Student: The target is a bacterial myrcene/ocimene synthase.

Target sequence: MRLFSGKVVPLAEELITALVENKDIECESKHEATLDLQAVFHSYLQSEREATEKAKDILQARGLPQSEFSRIRRLAAEQKGIKVGEDVLDYLLDQLIEMLLHSHNIDEVFGEDHDLRRRMRPVLRKYLELDEALDAEVRSKLRHVQEGSRTWEVEYKRVMDDIQRRKGLV

Starting binder: RKLADLYREDFREAVRLAGESLEAARRQFQELIRRHAGGDGRLAFLFQVFFYRALADRFPPEEALRRFQAIMR

Predicted structure:
């Protein structure tokens, strides 16, 4: 699971619309409330970027193979106080609820914690699962290449980057 | 109440500095975090979020994001 920067705006808009239409919150300006949620997502993406860069630096400095990247990235993310991978969904739900409770652009929060999570989870999951669909598409294009080989790692990144650019995800 | 209201002047000063010197803004924001969040990662994240919102109120969206990224780096 992963958040794409190109999806920050539509994700924030869809979340605020769902919360207002179902009377979970009240706000005078949906636009200002949307900007508050965008700020949560941009803050997360900044911390995720830093964790990723730290992990790359560690791999290079220690001469570790690319197979260690996901493990080192998770450790770097934990040092920054964020979650990555399968824990992203619940982590972002926590931050969104904190924003709703603390923003002066949210006039009222009517829903209980569990109601807010039930409302937001399917929307957030939809956007966070986009990476899994892309991974499947890339793997389909690389069936002729042995997974884990140097060639596969290079081609996977190249094809994945191309798909993300074509879809406006980055 | 609201966390943004409790530290309004500190956020305003950091945003003012962001228009003059990104390094000075970074120091002001780091001092805000050190003084008021301590080691609480939850509060530190909320301060980052509200700082970004304050930048977005002063600068065009793309510029606010670029300044935020440079200051948080």
């Amino acid at each position: 699971m992963r958040l794409f920067s190109g999806k920050v705006v539509p994700l924030a808009e869809e979340l605020i619309t769902a919360l207002v239409e179902n009377k979970d919150i009240e706000c005078e300006s949906k636009h200002e409330a949307t900007l508050d949620l965008q700020a949560v997502f941009h803050s997360y993406l900044q911390s995720e970027r830093e964790a990723t860069e730290k992990a790359k630096d560690i791999l290079q400095a220690r001469g570790l193979p690319q197979s260690e990247f996901s493990r080192i990235r998770r450790l770097a993310a934990e040092q920054k106080g964020i979650k990555v991978g399968e824990d992203v969904l619940d982590y972002l739900l926590d931050q969104l609820i904190e924003m709703l409770l603390h923003s002066h652009n949210i006039d009222e929060v009517f829903g209980e914690d569990h109601d807010l999570r039930r409302r937001m989870r399917p929307v957030l999951r939809k956007y966070l699962e986009l990476d899994e669909a892309l991974d499947a598409e890339v793997r389909s294009k690389l069936r002729h290449v042995q997974e884990g080989s140097r060639t596969w790692e290079v081609e996977y990144k190249r094809v994945m980057d191309d798909i993300q650019r074509r879809k406006g995800l980055v | 109440r609201k966390l943004a209201d409790l530290y309004r002047e500190d956020f305003r000063e950091a945003v003012r500095l962001a228009g003059e010197s990104l390094e000075a803004a970074r120091r002001q924001f780091q001092e805000l975090i050190r003084r008021h969040a301590g080691g609480d990662g939850r509060l530190a994240f909320l301060f980052q979020v509200f700082f970004y919102r304050a930048l977005a109120d002063r600068f065009p969206p793309e510029e606010a994001l670029r300044r935020f990224q440079a200051i948080m780096r």

Tutor: All the structures and outcomes we discuss are computed predictions, not laboratory measurements.

Student: Binder Gln69 rests against target Gln46. What does Gln69 to Arg do?

Tutor: Predicted binding is essentially unchanged, so the starting design remains the current lead. Arginine still touches Gln46, but brings its positive charge near target Arg49.

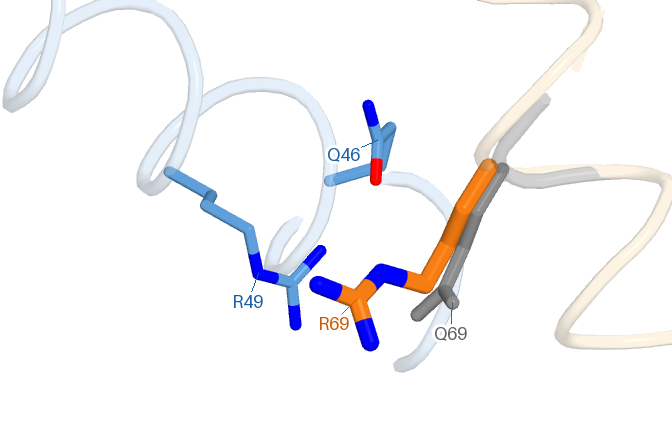
Gln69 to Arg, with the old side chain in gray, the new one in orange, and target Gln46 and Arg49 in blue. Here and below, any dashes link polar atoms that lie close in one sampled model; some don't hold up in repeat predictions, and the text doesn't count them.

Student: Binder Arg53 forms salt bridges with target Glu32 and Asp36 and lies against Leu35 and Ala39. What about Arg53 to Asn?

Tutor: That variant is predicted to bind more weakly. Asparagine instead contacts target His104 and hydrogen-bonds to the His102 backbone. Short and neutral, it probably cannot make up for the lost charge pairing.

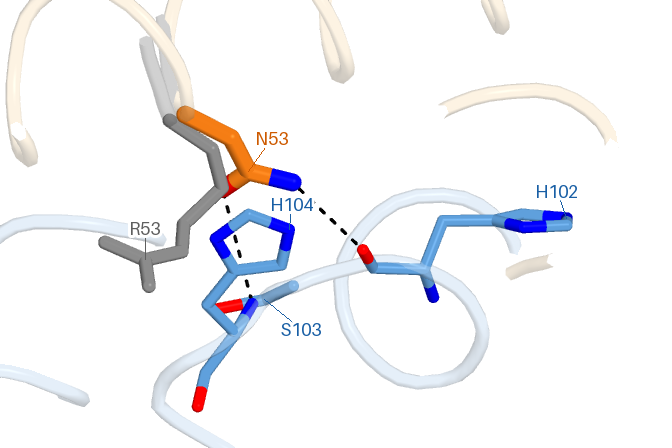
Arg53 to Asn near target His102, Ser103 and His104, with the old binder overlaid on the new pose.

Student: Suppose Arg53 to Tyr comes with Lys2 to His and Phe45 to Tyr. Lys2 touches target His102 and Ser103, while Phe45 sits among target Val40, Ser43, Tyr44 and Gln95.

Tutor: Predicted binding is much weaker. The binder cannot be placed reliably, so there are no contacts to explain it. Losing the Arg53 charge may contribute.

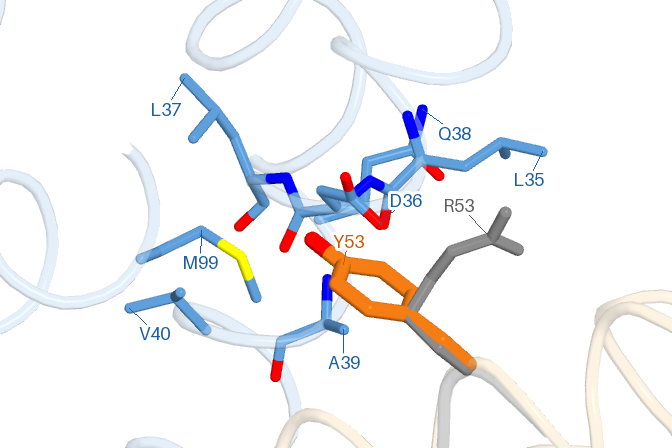
Arg53 to Tyr, overlaid on the earlier pose beside target Leu35, Asp36 and Ala39.

Student: Ala56, in the binder's third helix, has no consistent target contact. How does Ala56 to Met fare?

Tutor: It is predicted to bind more tightly and becomes the current lead. Methionine reaches target Leu35 and Ala39, probably covering nonpolar surface that alanine leaves exposed.

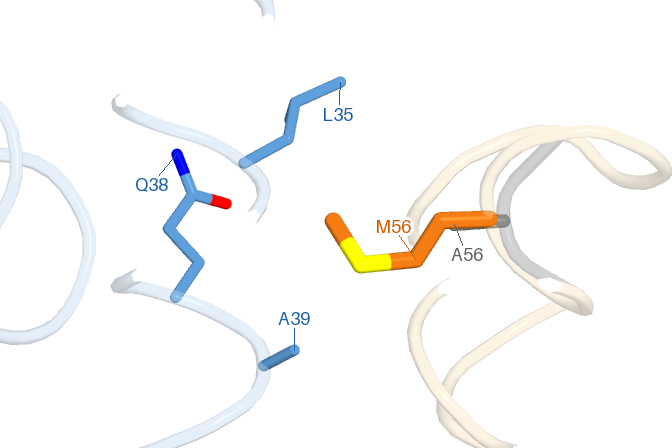
Ala56 to Met beside target Leu35, Gln38 and Ala39.

Student: Next are Leu3 to Ile, Val49 to Ala and Arg73 to Ser. On the target, Leu3 touches His102, Val49 meets Ala39 and Val40, and Arg73 grazes Gln46 and Glu50.

Tutor: This variant is predicted to bind more tightly, and all three join Met56 in the current lead. Ile3 adds a backbone hydrogen bond to His102, Ala49 keeps the Val40 contact, and Ser73 stays peripheral. Binder Gln48 also gains a hydrogen bond to target Ser43. A smaller residue at 49 may let the helices settle together, though no substitution can be credited individually.

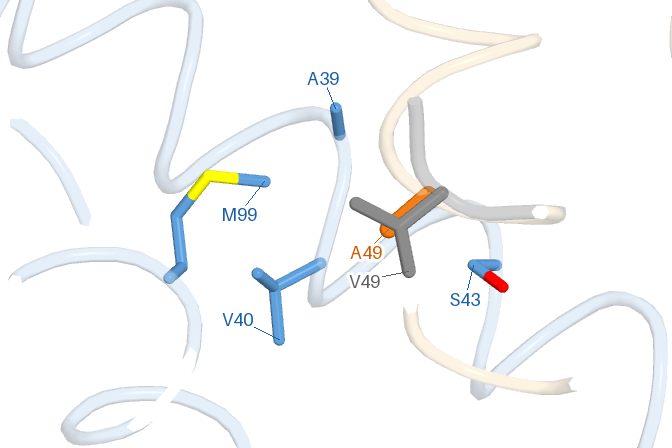
Val49 to Ala among target Ala39, Val40, Ser43 and Met99.

Student: What about Ile3 to Asn, Leu46 to Ser and Gln69 to Tyr? Their target partners are His102 for Ile3, Glu98 and His102 for Leu46, and Gln46 for Gln69.

Tutor: The combination is predicted to bind far more weakly. Ser46 hydrogen-bonds to target Gln95 and Tyr69 touches target Gln46 and Arg49, but Asn3 disengages and binder Lys2 loses its hydrogen bonds to the target loop. Stripping nonpolar side chains from around His102 probably loosens this region.

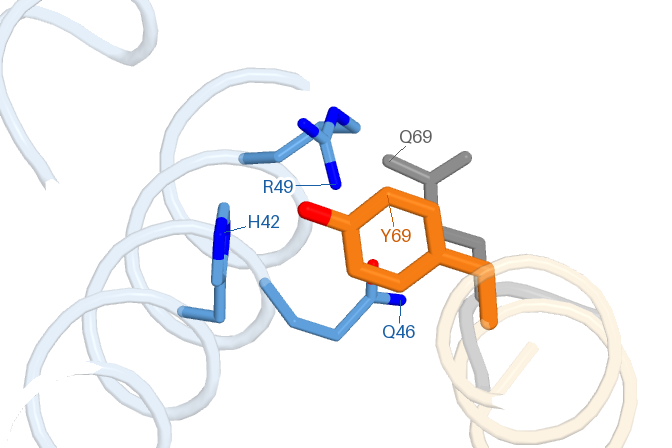
Gln69 to Tyr near target His42, Gln46 and Arg49.

Student: Consider Arg53 to Phe, Met56 to Arg and Leu65 to Arg. Arg53 holds its salt bridges, Met56 touches target Leu35 and Gln38, and Leu65 meets target His42.

Tutor: Much weaker binding is predicted, with no trustworthy arrangement of the complex. Removing the salt bridges and putting charge beside Leu35 are plausible causes, but neither is isolated here.

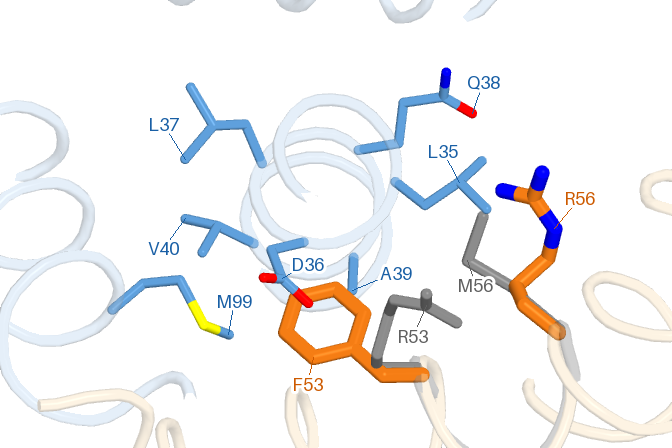
Arg53 to Phe and Met56 to Arg, overlaid on the earlier pose near target Leu35, Asp36 and Gln38.

Student: Val15, in the binder's first helix, makes no lasting contact with the target. What happens with Val15 to Ala?

Tutor: The variant is predicted to bind more tightly, so Ala15 enters the current lead. It makes no steady contact either, but binder Ala4 gains a backbone hydrogen bond with target His102 and touches Ser103. The effect seems indirect, perhaps a shift in how the first helix sits.

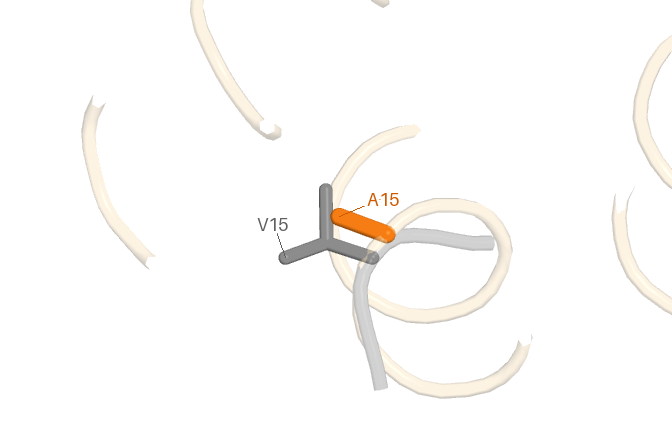
Val15 to Ala, with no target residue near enough to show.

Student: And Ile3 to Thr? Ile3 leans on target His102 and bonds to it through the backbone.

Tutor: It is predicted to bind more weakly. Threonine keeps both interactions and adds a hydrogen bond, while binder Ala4 loses touch with target His104. A larger nonpolar surface may be worth more here than the extra bond.

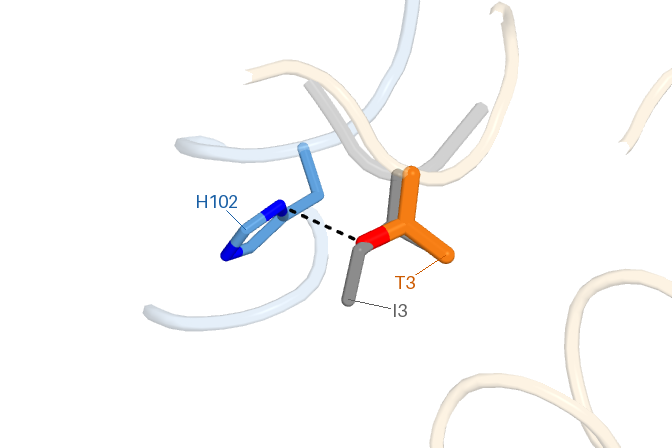
Ile3 to Thr beside target His102.

Student: Take Arg42 to Leu, Ala49 to Glu and Met72 to Glu. On the target, Arg42 forms a salt bridge with Glu98, Ala49 touches Val40, and Met72 touches Gln46.

Tutor: Predicted binding falls sharply. Leu42 still touches Glu98 without pairing charges, and Glu72 loses contact. Glu49 hydrogen-bonds to target Ser43 and the Val40 backbone, but binder Phe45 comes away from target Ser43 and Tyr44. Crowding a charge into that space may add to the other losses.

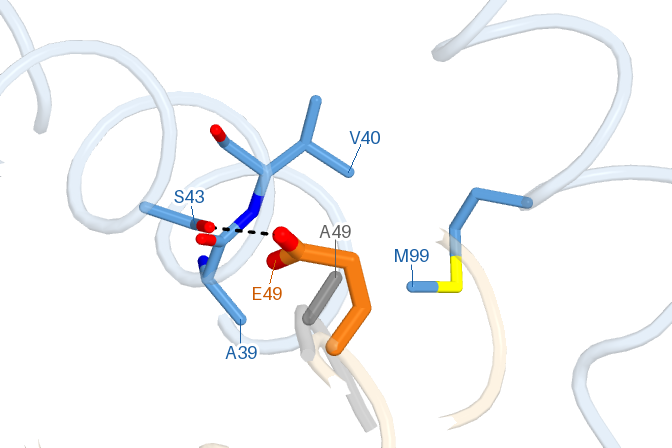
Ala49 to Glu among target Ala39, Val40, Ser43 and Met99.

Student: Binder Ala4 bonds to the target's His102 backbone and touches its Ser103 and His104. What does Ala4 to Gln give?

Tutor: It is predicted to bind about as tightly, so alanine stays. The backbone bond persists, and binder Gln4 and Asp5 add hydrogen bonds to His104. These may merely replace bonds to water.

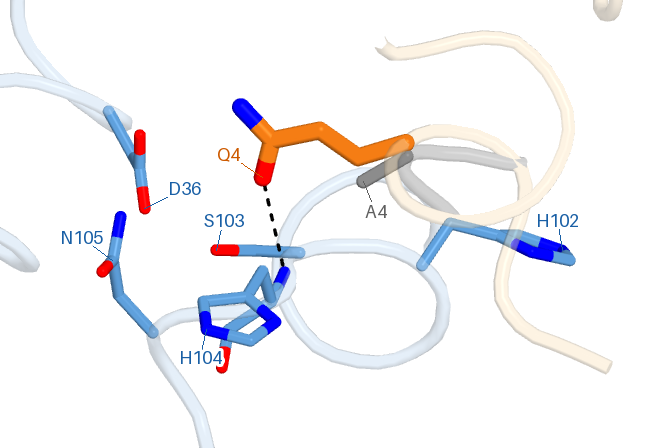
Ala4 to Gln near target His102, Ser103 and His104.

Student: How about Gln48 to His, Phe50 to Leu and Phe68 to Leu? Gln48 hydrogen-bonds to target Ser43 and Ser47, Phe50 covers target Met99, His102 and Ser103, and Phe68 meets target Ser43 and Gln46.

Tutor: This variant is predicted to bind more weakly. Of those partners, His48 keeps only Ser43, Leu50 only Met99, and Leu68 neither. Thinner packing and lost hydrogen bonds could both contribute.

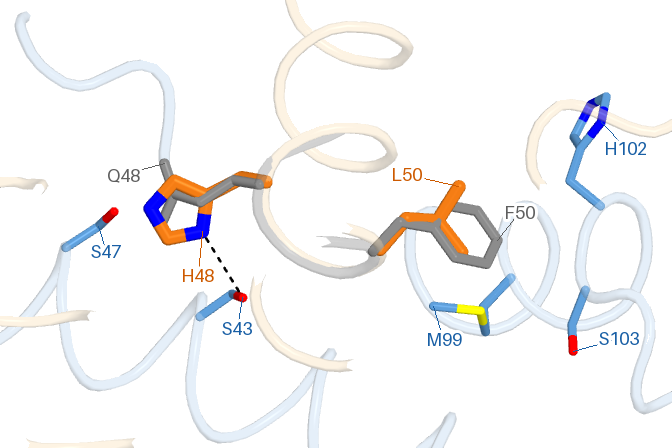
Phe50 to Leu and Gln48 to His near target Ser43, Ser47, Met99 and His102.

Student: What if Phe50 to Tyr is made alone, against that same patch?

Tutor: The prediction is much weaker binding. Tyrosine hydrogen-bonds to the backbone of target His102 and Ser103, but no longer packs against His102, and binder Ile3 loses its bond there. Accommodating the hydroxyl probably disturbs a close fit.

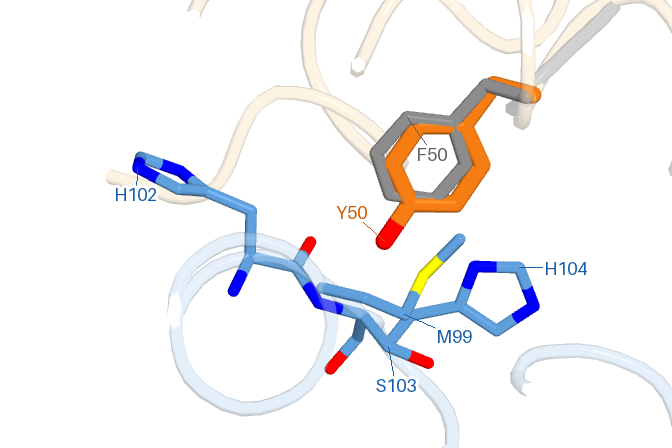
Phe50 to Tyr beside target Met99, His102, Ser103 and His104.

Student: Now Lys2 to Arg, Phe50 to His and Gln69 to Arg. Lys2 touches target His102 and bonds to the backbone of Ser103 and Ile106; the others have the partners already described.

Tutor: That design is predicted to bind more weakly. Arg2 adds a bond to the target's Asp107 backbone, His50 retains only target Met99, and Arg69 again approaches target Arg49. Since Gln69 to Arg alone changes little in the starting design, reduced packing at 50 is a reasonable suspect, though unproven.

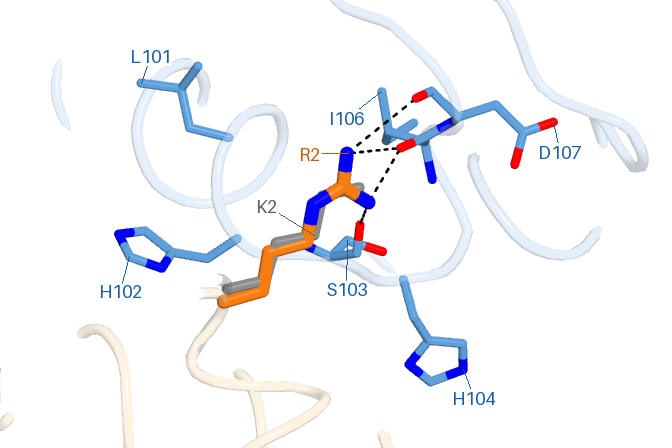
Lys2 to Arg near target His102, Ser103, Ile106 and Asp107.

Student: With Lys2 making those same loop contacts, what about Lys2 to His by itself?

Tutor: Predicted binding weakens. Histidine only brushes target Leu101, His102 and Ser103, and binder Ala4 loses packing too. It probably lacks lysine's reach and charge for engaging backbone oxygens.

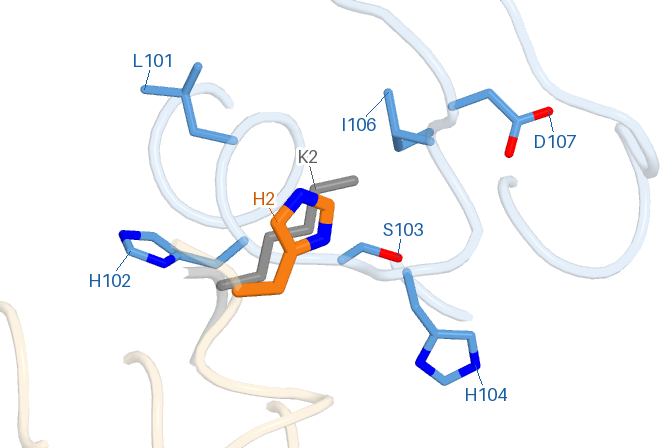
Lys2 to His near target Leu101, His102, Ser103 and Ile106.

Student: Binder Ala49 sits against target Val40. What does Ala49 to Leu do?

Tutor: It is predicted to bind far more weakly. Leucine touches target Met99 as well as Val40, yet binder Phe45 loses target Tyr44, and binder Gln48 loses its bond to the target's Ser43 backbone. The bulk probably wedges the helices apart, consistent with the valine and glutamate comparisons.

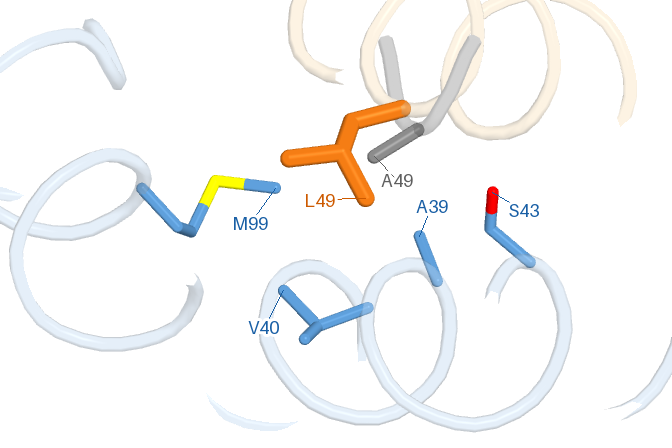
Ala49 to Leu among target Ala39, Val40, Ser43 and Met99.

Student: Which design comes out best overall?

Tutor: The one carrying Leu3 to Ile, Val15 to Ala, Val49 to Ala, Ala56 to Met and Arg73 to Ser. It is predicted to bind much more tightly than the start, with a confidently modelled interface.

Its sequence: RKIADLYREDFREAARLAGESLEAARRQFQELIRRHAGGDGRLAFLFQAFFYRALMDRFPPEEALRRFQAIMS

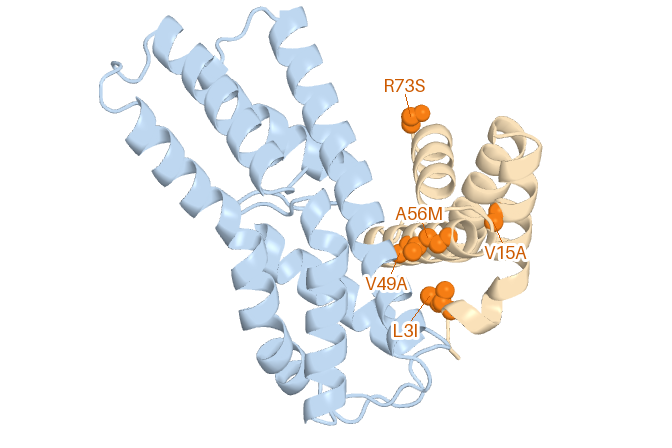
The final complex, with the target pale blue, the binder pale orange and side chains that differ from the start as orange spheres.

Student: So what does this target want from a binder?

Tutor: The predictions favor a closely seated third helix, with positive Arg42 facing target Glu98 and Arg53 facing target Glu32 and Asp36. Nonpolar binder residues Phe45, Leu46, Phe50 and Met56 supply packing, Gln48 hydrogen-bonds to target serines, and position 49 stays small.

Around target His102 and the following loop, they favor a long, positive side chain at binder position 2, a nonpolar one at 3, and backbone pairing at 4, apparently helped from a distance by Ala15.

They disfavor bulk at binder position 49, a hydroxyl on the ring at 50, histidine at 2, polar residues at 3 and loss of the charge at 53. Added hydrogen bonds do not appear to repay the loss of close packing.